Editing a minibinder against a STAS-like domain-containing protein

The starting design is an 86-residue minibinder that lays three helices against a STAS-like domain-containing protein from Methylovulum psychrotolerans. Nothing here is measured in a lab: the structures are predicted, and each effect is called from a computed assessment of the interface.

Target sequence: MNDTNSEFFYAGGSDLASRVSARDLRGQVEQAVMQGKRAVIELSNVISMSESYADELFAVLVAHYGLEWFANNIQLRHQSPHAPHVLLSIATAIRRRLENQDSHEVKATIDGLIAAKKYANAHPVHPQ

Starting design: SEEEELEEVRKEIEELDEKLYELLEKYRNLKSPRAKADLLTLAVLYAIVKMAEDDPEQARQYIKFFKEQYEKIKKELEEEAEKEAQ

The binder's first helix and the following loop run along the target helix bearing Asp111, Ile114, Lys117 and Lys118. Its second helix covers a largely hydrophobic surface that includes target Ala91, Ile94 and Leu98, and reaches the strand from Ile74 to Arg77. Its third helix meets the target loop around His78 and the helix beyond. Each mutant is made from, and compared with, the best design so far, called the template.

Y70F removes the hydroxyl from binder Tyr70, a third-helix residue with no stable contact with the target. Upon this edit, the complex is predicted to form about as readily. Phe70 makes no lasting contact either, so the hydroxyl seems to matter little to the interface.

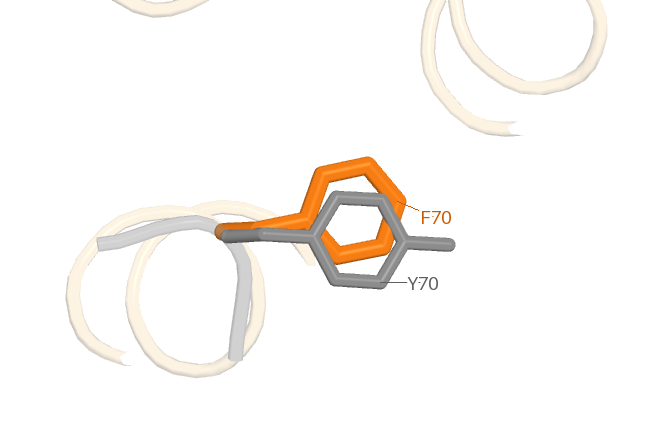
Y70F is shown with the old side chain gray and the new one orange; target residues, blue in close-ups, are too distant to appear here. Here and below, any dashes link polar atoms that lie close in one sampled model; only those that persist from model to model count as bonds in the text.

L39M changes binder Leu39, which rests against target Ile110 from the second helix. The variant's predicted affinity stays roughly level with the template. Met39 touches the same isoleucine, suggesting that either hydrophobic side chain can cover it.

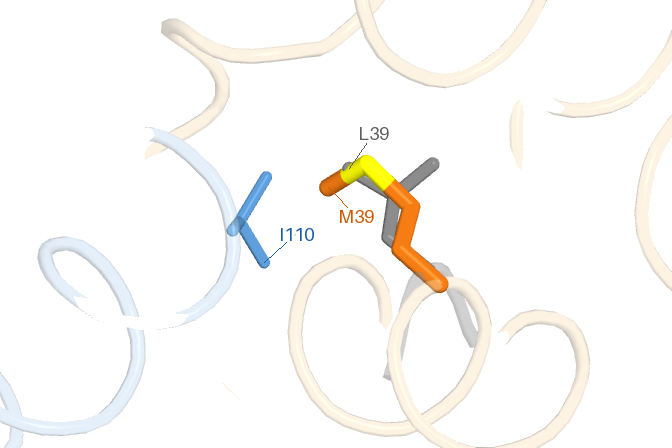
L39M is shown with target Ile110.

A47N puts an amide in place of binder Ala47, which only grazes target Ala71 from the second helix. In this model, the edit appears to leave the binder far better at binding the target. Asn47 sits against Ala71, and elsewhere binder Arg34, Lys36 and Thr41 gain contacts with target Glu99, Lys107 and Ala91, respectively. The longer side chain may fill a gap and help seat the whole helix. This mutant becomes the template.

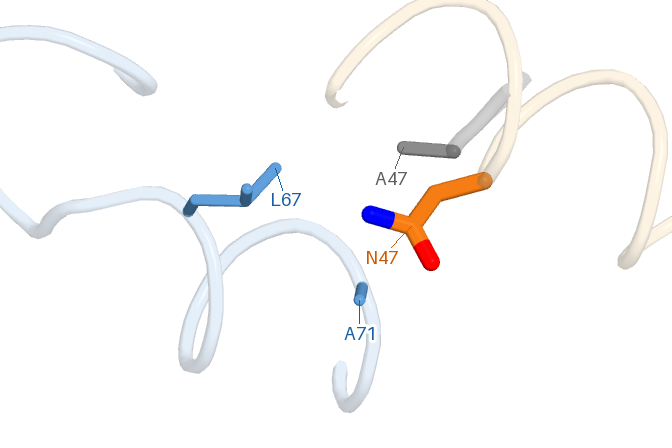
A47N is shown with target Leu67 and Ala71.

D17E and Q58E come together. Binder Asp17, in the first helix, forms a salt bridge with target Lys117, while Gln58, in the third, touches target Gln79 and hydrogen-bonds to the backbone of His78. Judged against the template, the variant's predicted hold on the target is firmer. Both glutamates keep those contacts, and Glu58 adds a salt bridge to target Arg77, as does binder Asp55. The added charge pairing is a plausible reason, though neither edit can be credited alone. Both are carried forward.

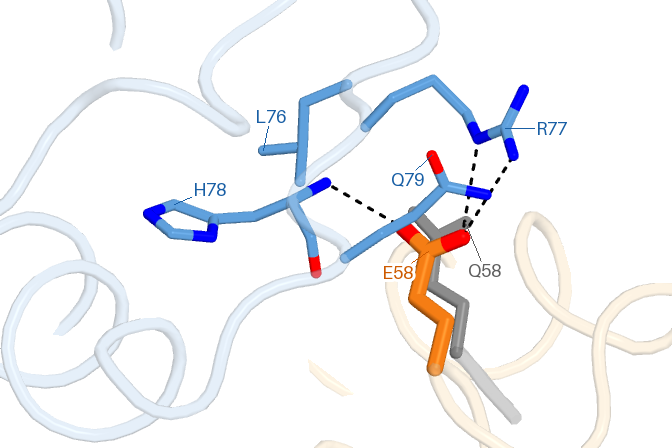
Q58E is shown with target Leu76, Arg77, His78 and Gln79.

I48M replaces binder Ile48, a second-helix residue lying against target Leu76. Upon this edit, the modelled complex forms less readily. Met48 keeps Leu76 and also reaches target Phe70, while binder Val44 loses target Val62. The longer, more flexible chain may disturb the packing beside it, so an added contact need not be a gain.

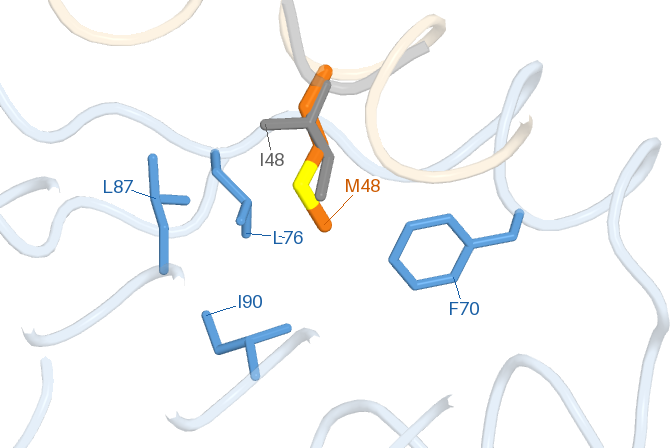
I48M is shown with target Phe70, Leu76, Leu87 and Ile90.

L40I alters binder Leu40, which sits on the second helix among target Leu98, Val106, Thr109 and Ile110. The variant's computed affinity stays about level with the template. Ile40 keeps all of these but Val106, so the patch seems to accept a differently branched hydrocarbon of the same size.

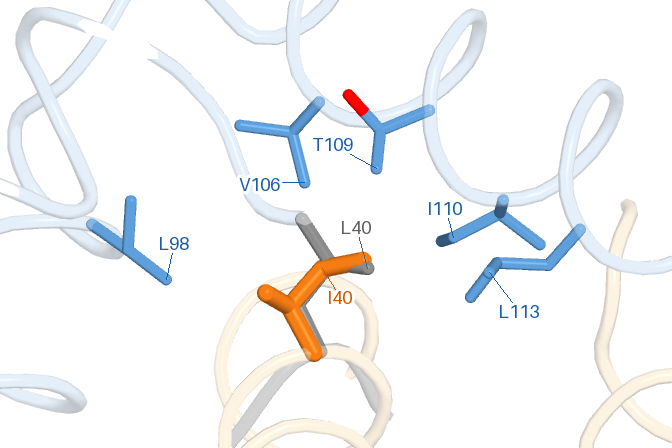
L40I is shown with target Leu98, Val106, Thr109, Ile110 and Leu113.

L24I and K36T change the first and second helices. Binder Leu24 touches target Leu113 and Ile114, while binder Lys36 hydrogen-bonds to target Ser103 and lies along Val106, Lys107 and Ile110. In this model, the pair appears to leave the binder far worse at binding. Ile24 loses Leu113, and Thr36 loses Ser103 and Ile110, though it hydrogen-bonds to Lys107. Both new residues branch near the backbone, which may cost reach and suit a helix less well, but their effects cannot be separated.

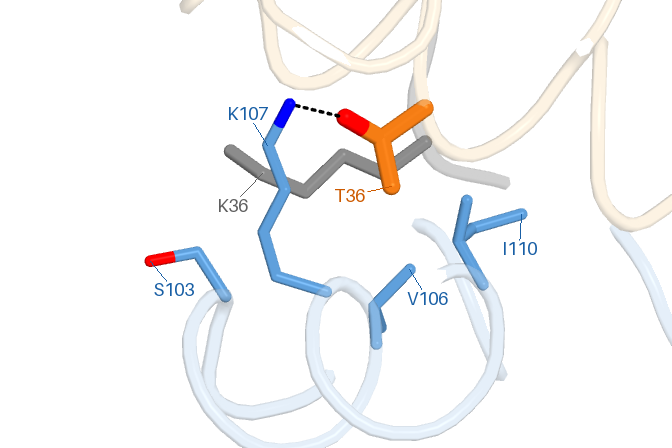
K36T is shown with target Ser103, Val106, Lys107 and Ile110.

V44A and N47K both fall in the second helix, where binder Val44 contacts target Val62, Leu67, Phe70 and Ile94, and binder Asn47 meets target Ala71. Judged against the template, the variant's modelled hold is neither firmer nor looser. Ala44 retains only Ile94, while Lys47 keeps Ala71, reaches Leu67 and forms a salt bridge with target Glu68. A loss at one position may offset a gain at the other. The template keeps Val44 and Asn47.

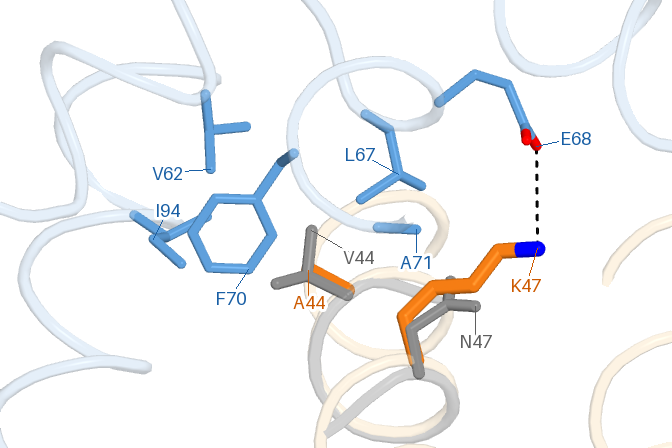
V44A and N47K are shown with target Val62, Leu67, Glu68, Phe70, Ala71 and Ile94.

E17K reverses the charge of binder Glu17, the salt-bridge partner of target Lys117. Upon this edit, the complex is predicted to form far less readily. Lys17 hardly reaches Lys117, and binder Lys36 and Ala37 lose some of their packing. Binder Glu18 picks up a bridge to Lys117 without rescuing the design. Replacing an attraction with a repulsion is the likely cause.

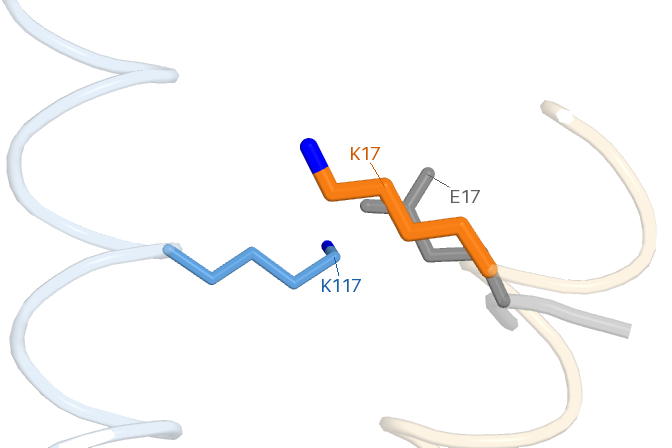
E17K is shown with target Lys117.

E76D shortens binder Glu76, a third-helix residue with no persistent target contact. The variant's expected affinity stays level with the template. Asp76 keeps the charge and likewise finds no steady partner, which probably explains the lack of effect.

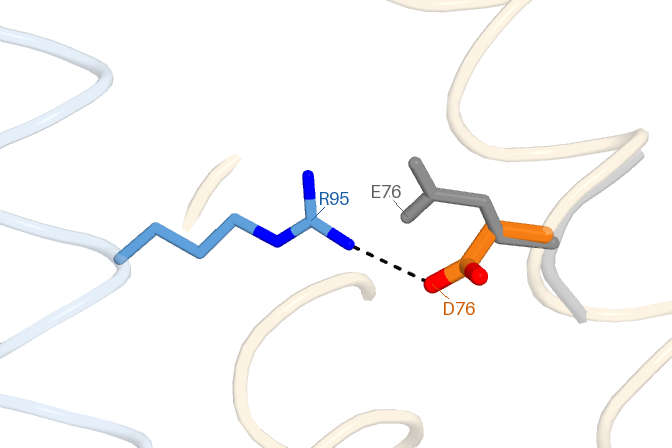
E76D is shown with target Arg95.

E17Q swaps the carboxylate of binder Glu17, paired with target Lys117, for a neutral amide. In this model, the edit appears to leave the binder far worse at binding. Gln17 still touches Lys117 but cannot form a salt bridge, and binder Glu18 again steps in without making up the loss. Since glutamine is nearly the same shape as glutamate, this mutant and E17K together point to a need for negative charge here.

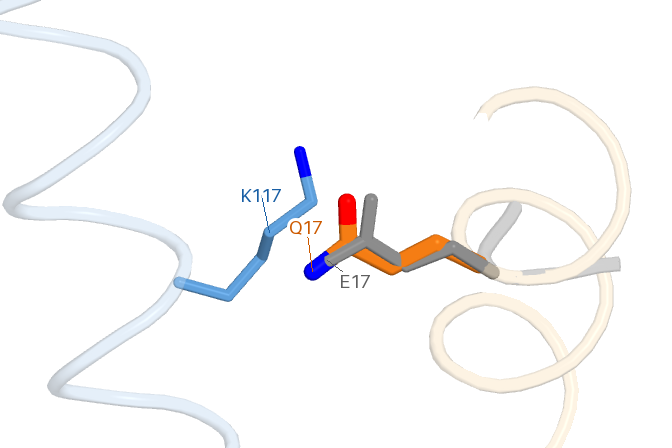
E17Q is shown with target Lys117.

R28K and A37V are made together. Binder Arg28, in the loop after the first helix, forms a salt bridge with target Asp111, lies on Ile114 and makes a backbone hydrogen bond to Lys107, despite the nearby positive charges of Lys107 and Lys118. Binder Ala37, in the second helix, touches target Arg95, Leu98 and Glu99. Judged against the template, the variant's predicted hold is far looser. Lys28 keeps Ile114 but loses both the bridge and the hydrogen bond, and Val37 loses Leu98. Lysine may be a poor substitute for arginine's broad guanidinium group, or valine may be too bulky; either could contribute.

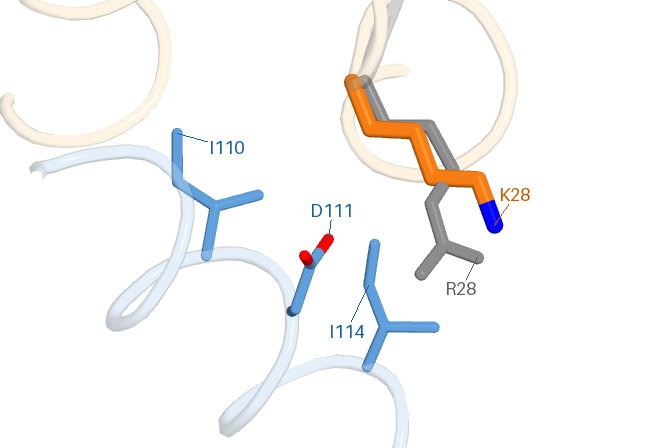
R28K is shown with target Ile110, Asp111 and Ile114, with the old binder superimposed on the new pose.

Y21F takes the hydroxyl off binder Tyr21, which lies against target Leu113 and Lys117 from the first helix. Upon this edit, the modelled complex forms about as readily. Phe21 keeps both contacts and adds target Ile114, suggesting that the ring does the packing and the hydroxyl is dispensable.

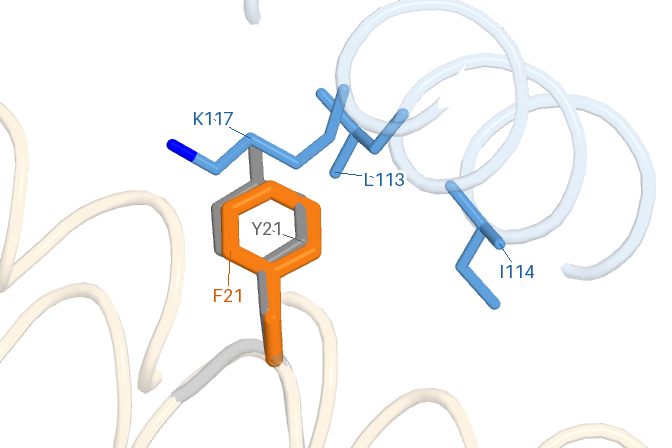
Y21F is shown with target Leu113, Ile114 and Lys117.

R28W puts an indole in place of binder Arg28, the partner of target Asp111 and Ile114. The variant's predicted affinity sinks far below the template's. The binder cannot be placed reliably on the target, so no new contacts can be read. Tryptophan's large surface presumably cannot replace the charge pair with Asp111.

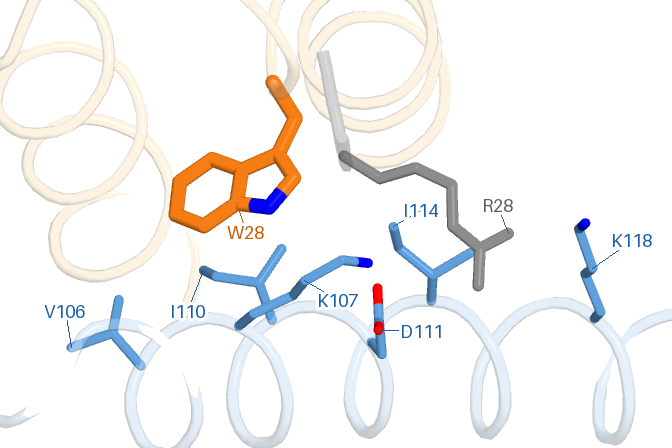
R28W is shown with target Lys107, Ile110, Asp111, Ile114 and Lys118.

L40R introduces a charge at binder Leu40, amid target Leu98, Val106, Thr109 and Ile110. In this model, the edit appears to leave the binder far worse at binding. Arg40 keeps much of the packing and hydrogen-bonds to target Gln101, but binder Arg28 and Met51 lose their backbone hydrogen bonds to the target. Given that isoleucine is tolerated, the likely problem is fitting a long, charged side chain into a hydrophobic patch.

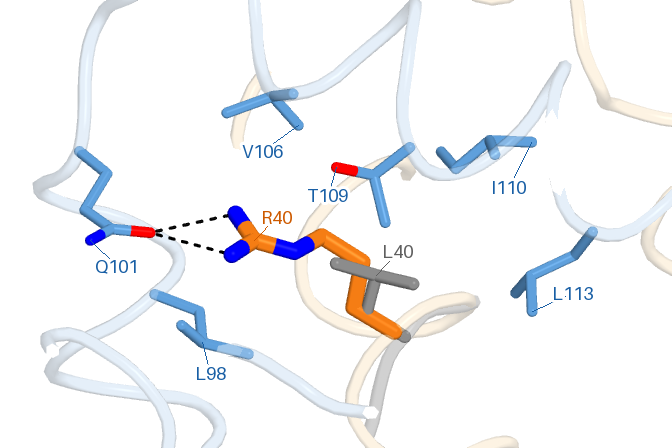
L40R is shown with target Leu98, Gln101, Val106, Thr109 and Ile110.

R28Y and K36M remove two positive charges from the binder: Arg28, which pairs with target Asp111, and Lys36, which hydrogen-bonds to target Ser103. Judged against the template, the variant's computed hold is far looser. No trustworthy arrangement of the complex emerges, so contacts cannot explain the result. Losing the arginine may be enough, as with R28W, and the part played by Met36 is unknown.

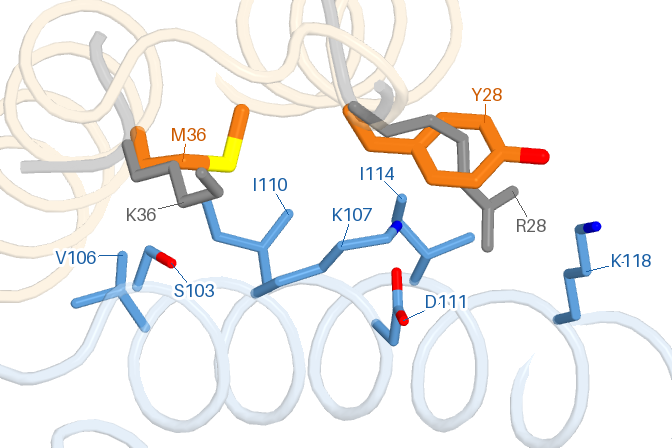
R28Y and K36M are shown with target Ser103, Val106, Lys107, Ile110, Asp111 and Ile114.

R28I sets a compact hydrophobic residue where binder Arg28 meets target Asp111 and Ile114. Upon this edit, the complex is predicted to form far less readily. The binder's placement is again uncertain. With both a large aromatic and a smaller aliphatic residue faring badly, arginine's polar contacts seem to outweigh any relief from the repulsion of nearby target lysines.

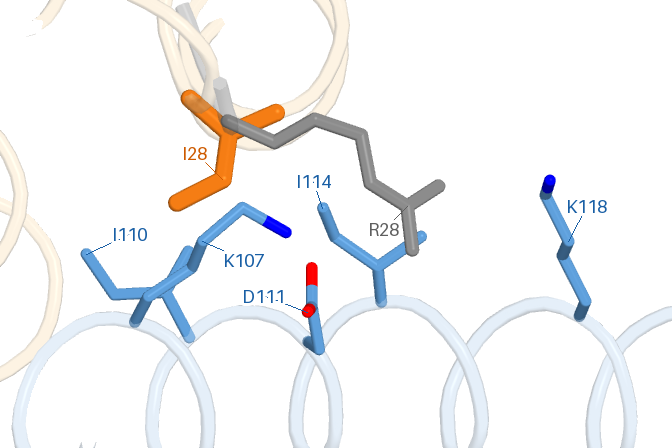
R28I is shown with target Lys107, Ile110, Asp111, Ile114 and Lys118.

M51N changes binder Met51, late in the second helix, which lies against target Ile74 and Gln75 and has a backbone hydrogen bond with the latter. The variant's predicted affinity rises above the template's. Asn51 keeps that bond and adds hydrogen bonds to target Arg38 and to the backbone of target Ala71 and Ile74, although binder Arg28 loses its bond to target Lys107. An amide can both donate and accept hydrogen bonds, which probably suits the exposed backbone here better than methionine does. This mutant becomes the template.

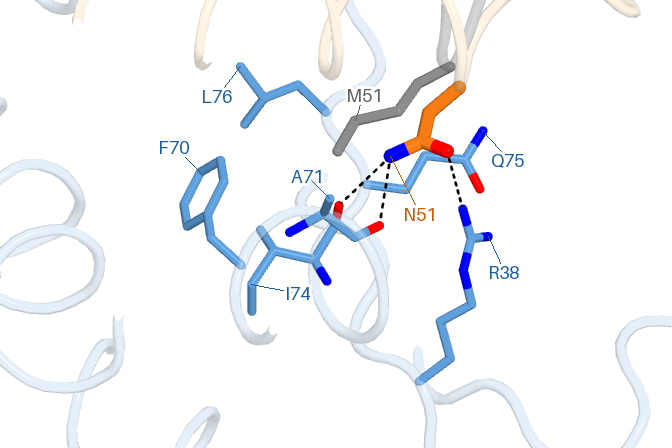
M51N is shown with target Arg38, Ala71, Ile74 and Gln75.

D38E and L39I alter neighbours in the second helix, where binder Asp38 forms a salt bridge with target Arg95 and binder Leu39 touches target Ile110. In this model, the pair appears to leave the binder no better or worse at binding. Glu38 touches Arg95 without the bridge, Ile39 keeps Ile110, and binder Thr41 gains a hydrogen bond to the Arg95 backbone. Small losses and gains may cancel, and neither edit is kept.

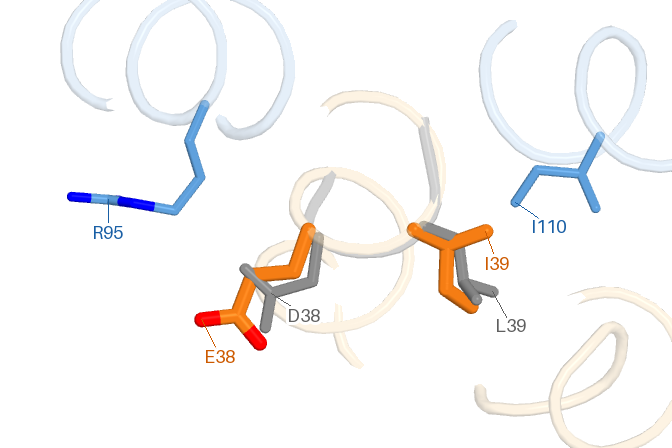
D38E and L39I are shown with target Arg95 and Ile110.

The best design overall carries D17E, A47N, M51N and Q58E. Its interface is modelled with confidence, and it is predicted to bind far better than the starting design.

Final design: SEEEELEEVRKEIEELEEKLYELLEKYRNLKSPRAKADLLTLAVLYNIVKNAEDDPEEARQYIKFFKEQYEKIKKELEEEAEKEAQ

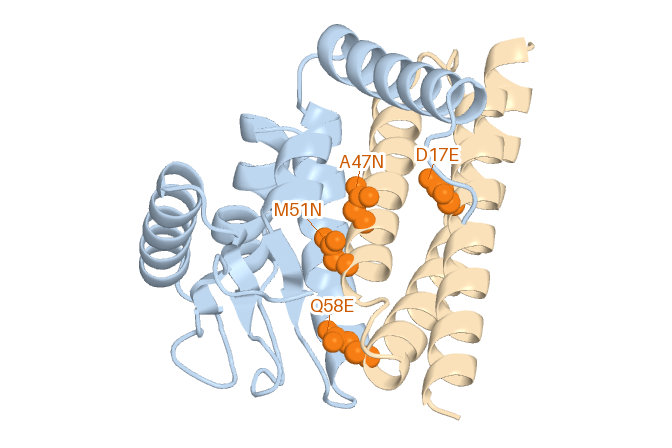
The final complex is shown with the target pale blue, the binder pale orange and the side chains that differ from the start as orange spheres.

Against this target, the predictions favor a hydrophobic centre flanked by well-placed charges and hydrogen bonds. The clearest preferences are an acidic residue at binder position 17, facing target Lys117, and arginine at position 28, facing target Asp111 and Ile114. Glutamate at binder position 58, beside target Arg77, is favored in combination with Glu17. On the second helix, the predictions favor leucine or isoleucine at position 40, isoleucine over methionine at 48, asparagine over alanine at 47 to reach target Ala71, and asparagine at 51 to bond with the target backbone.

Conservative swaps at binder positions 21, 39, 70 and 76 make little predicted difference. The changes to avoid, by these predictions, are neutralizing or reversing the charge at position 17, replacing Arg28 and putting arginine into the hydrophobic patch at position 40. Binder Leu24, Lys36 and Ala37 are also safer left alone, though that evidence comes only from paired edits.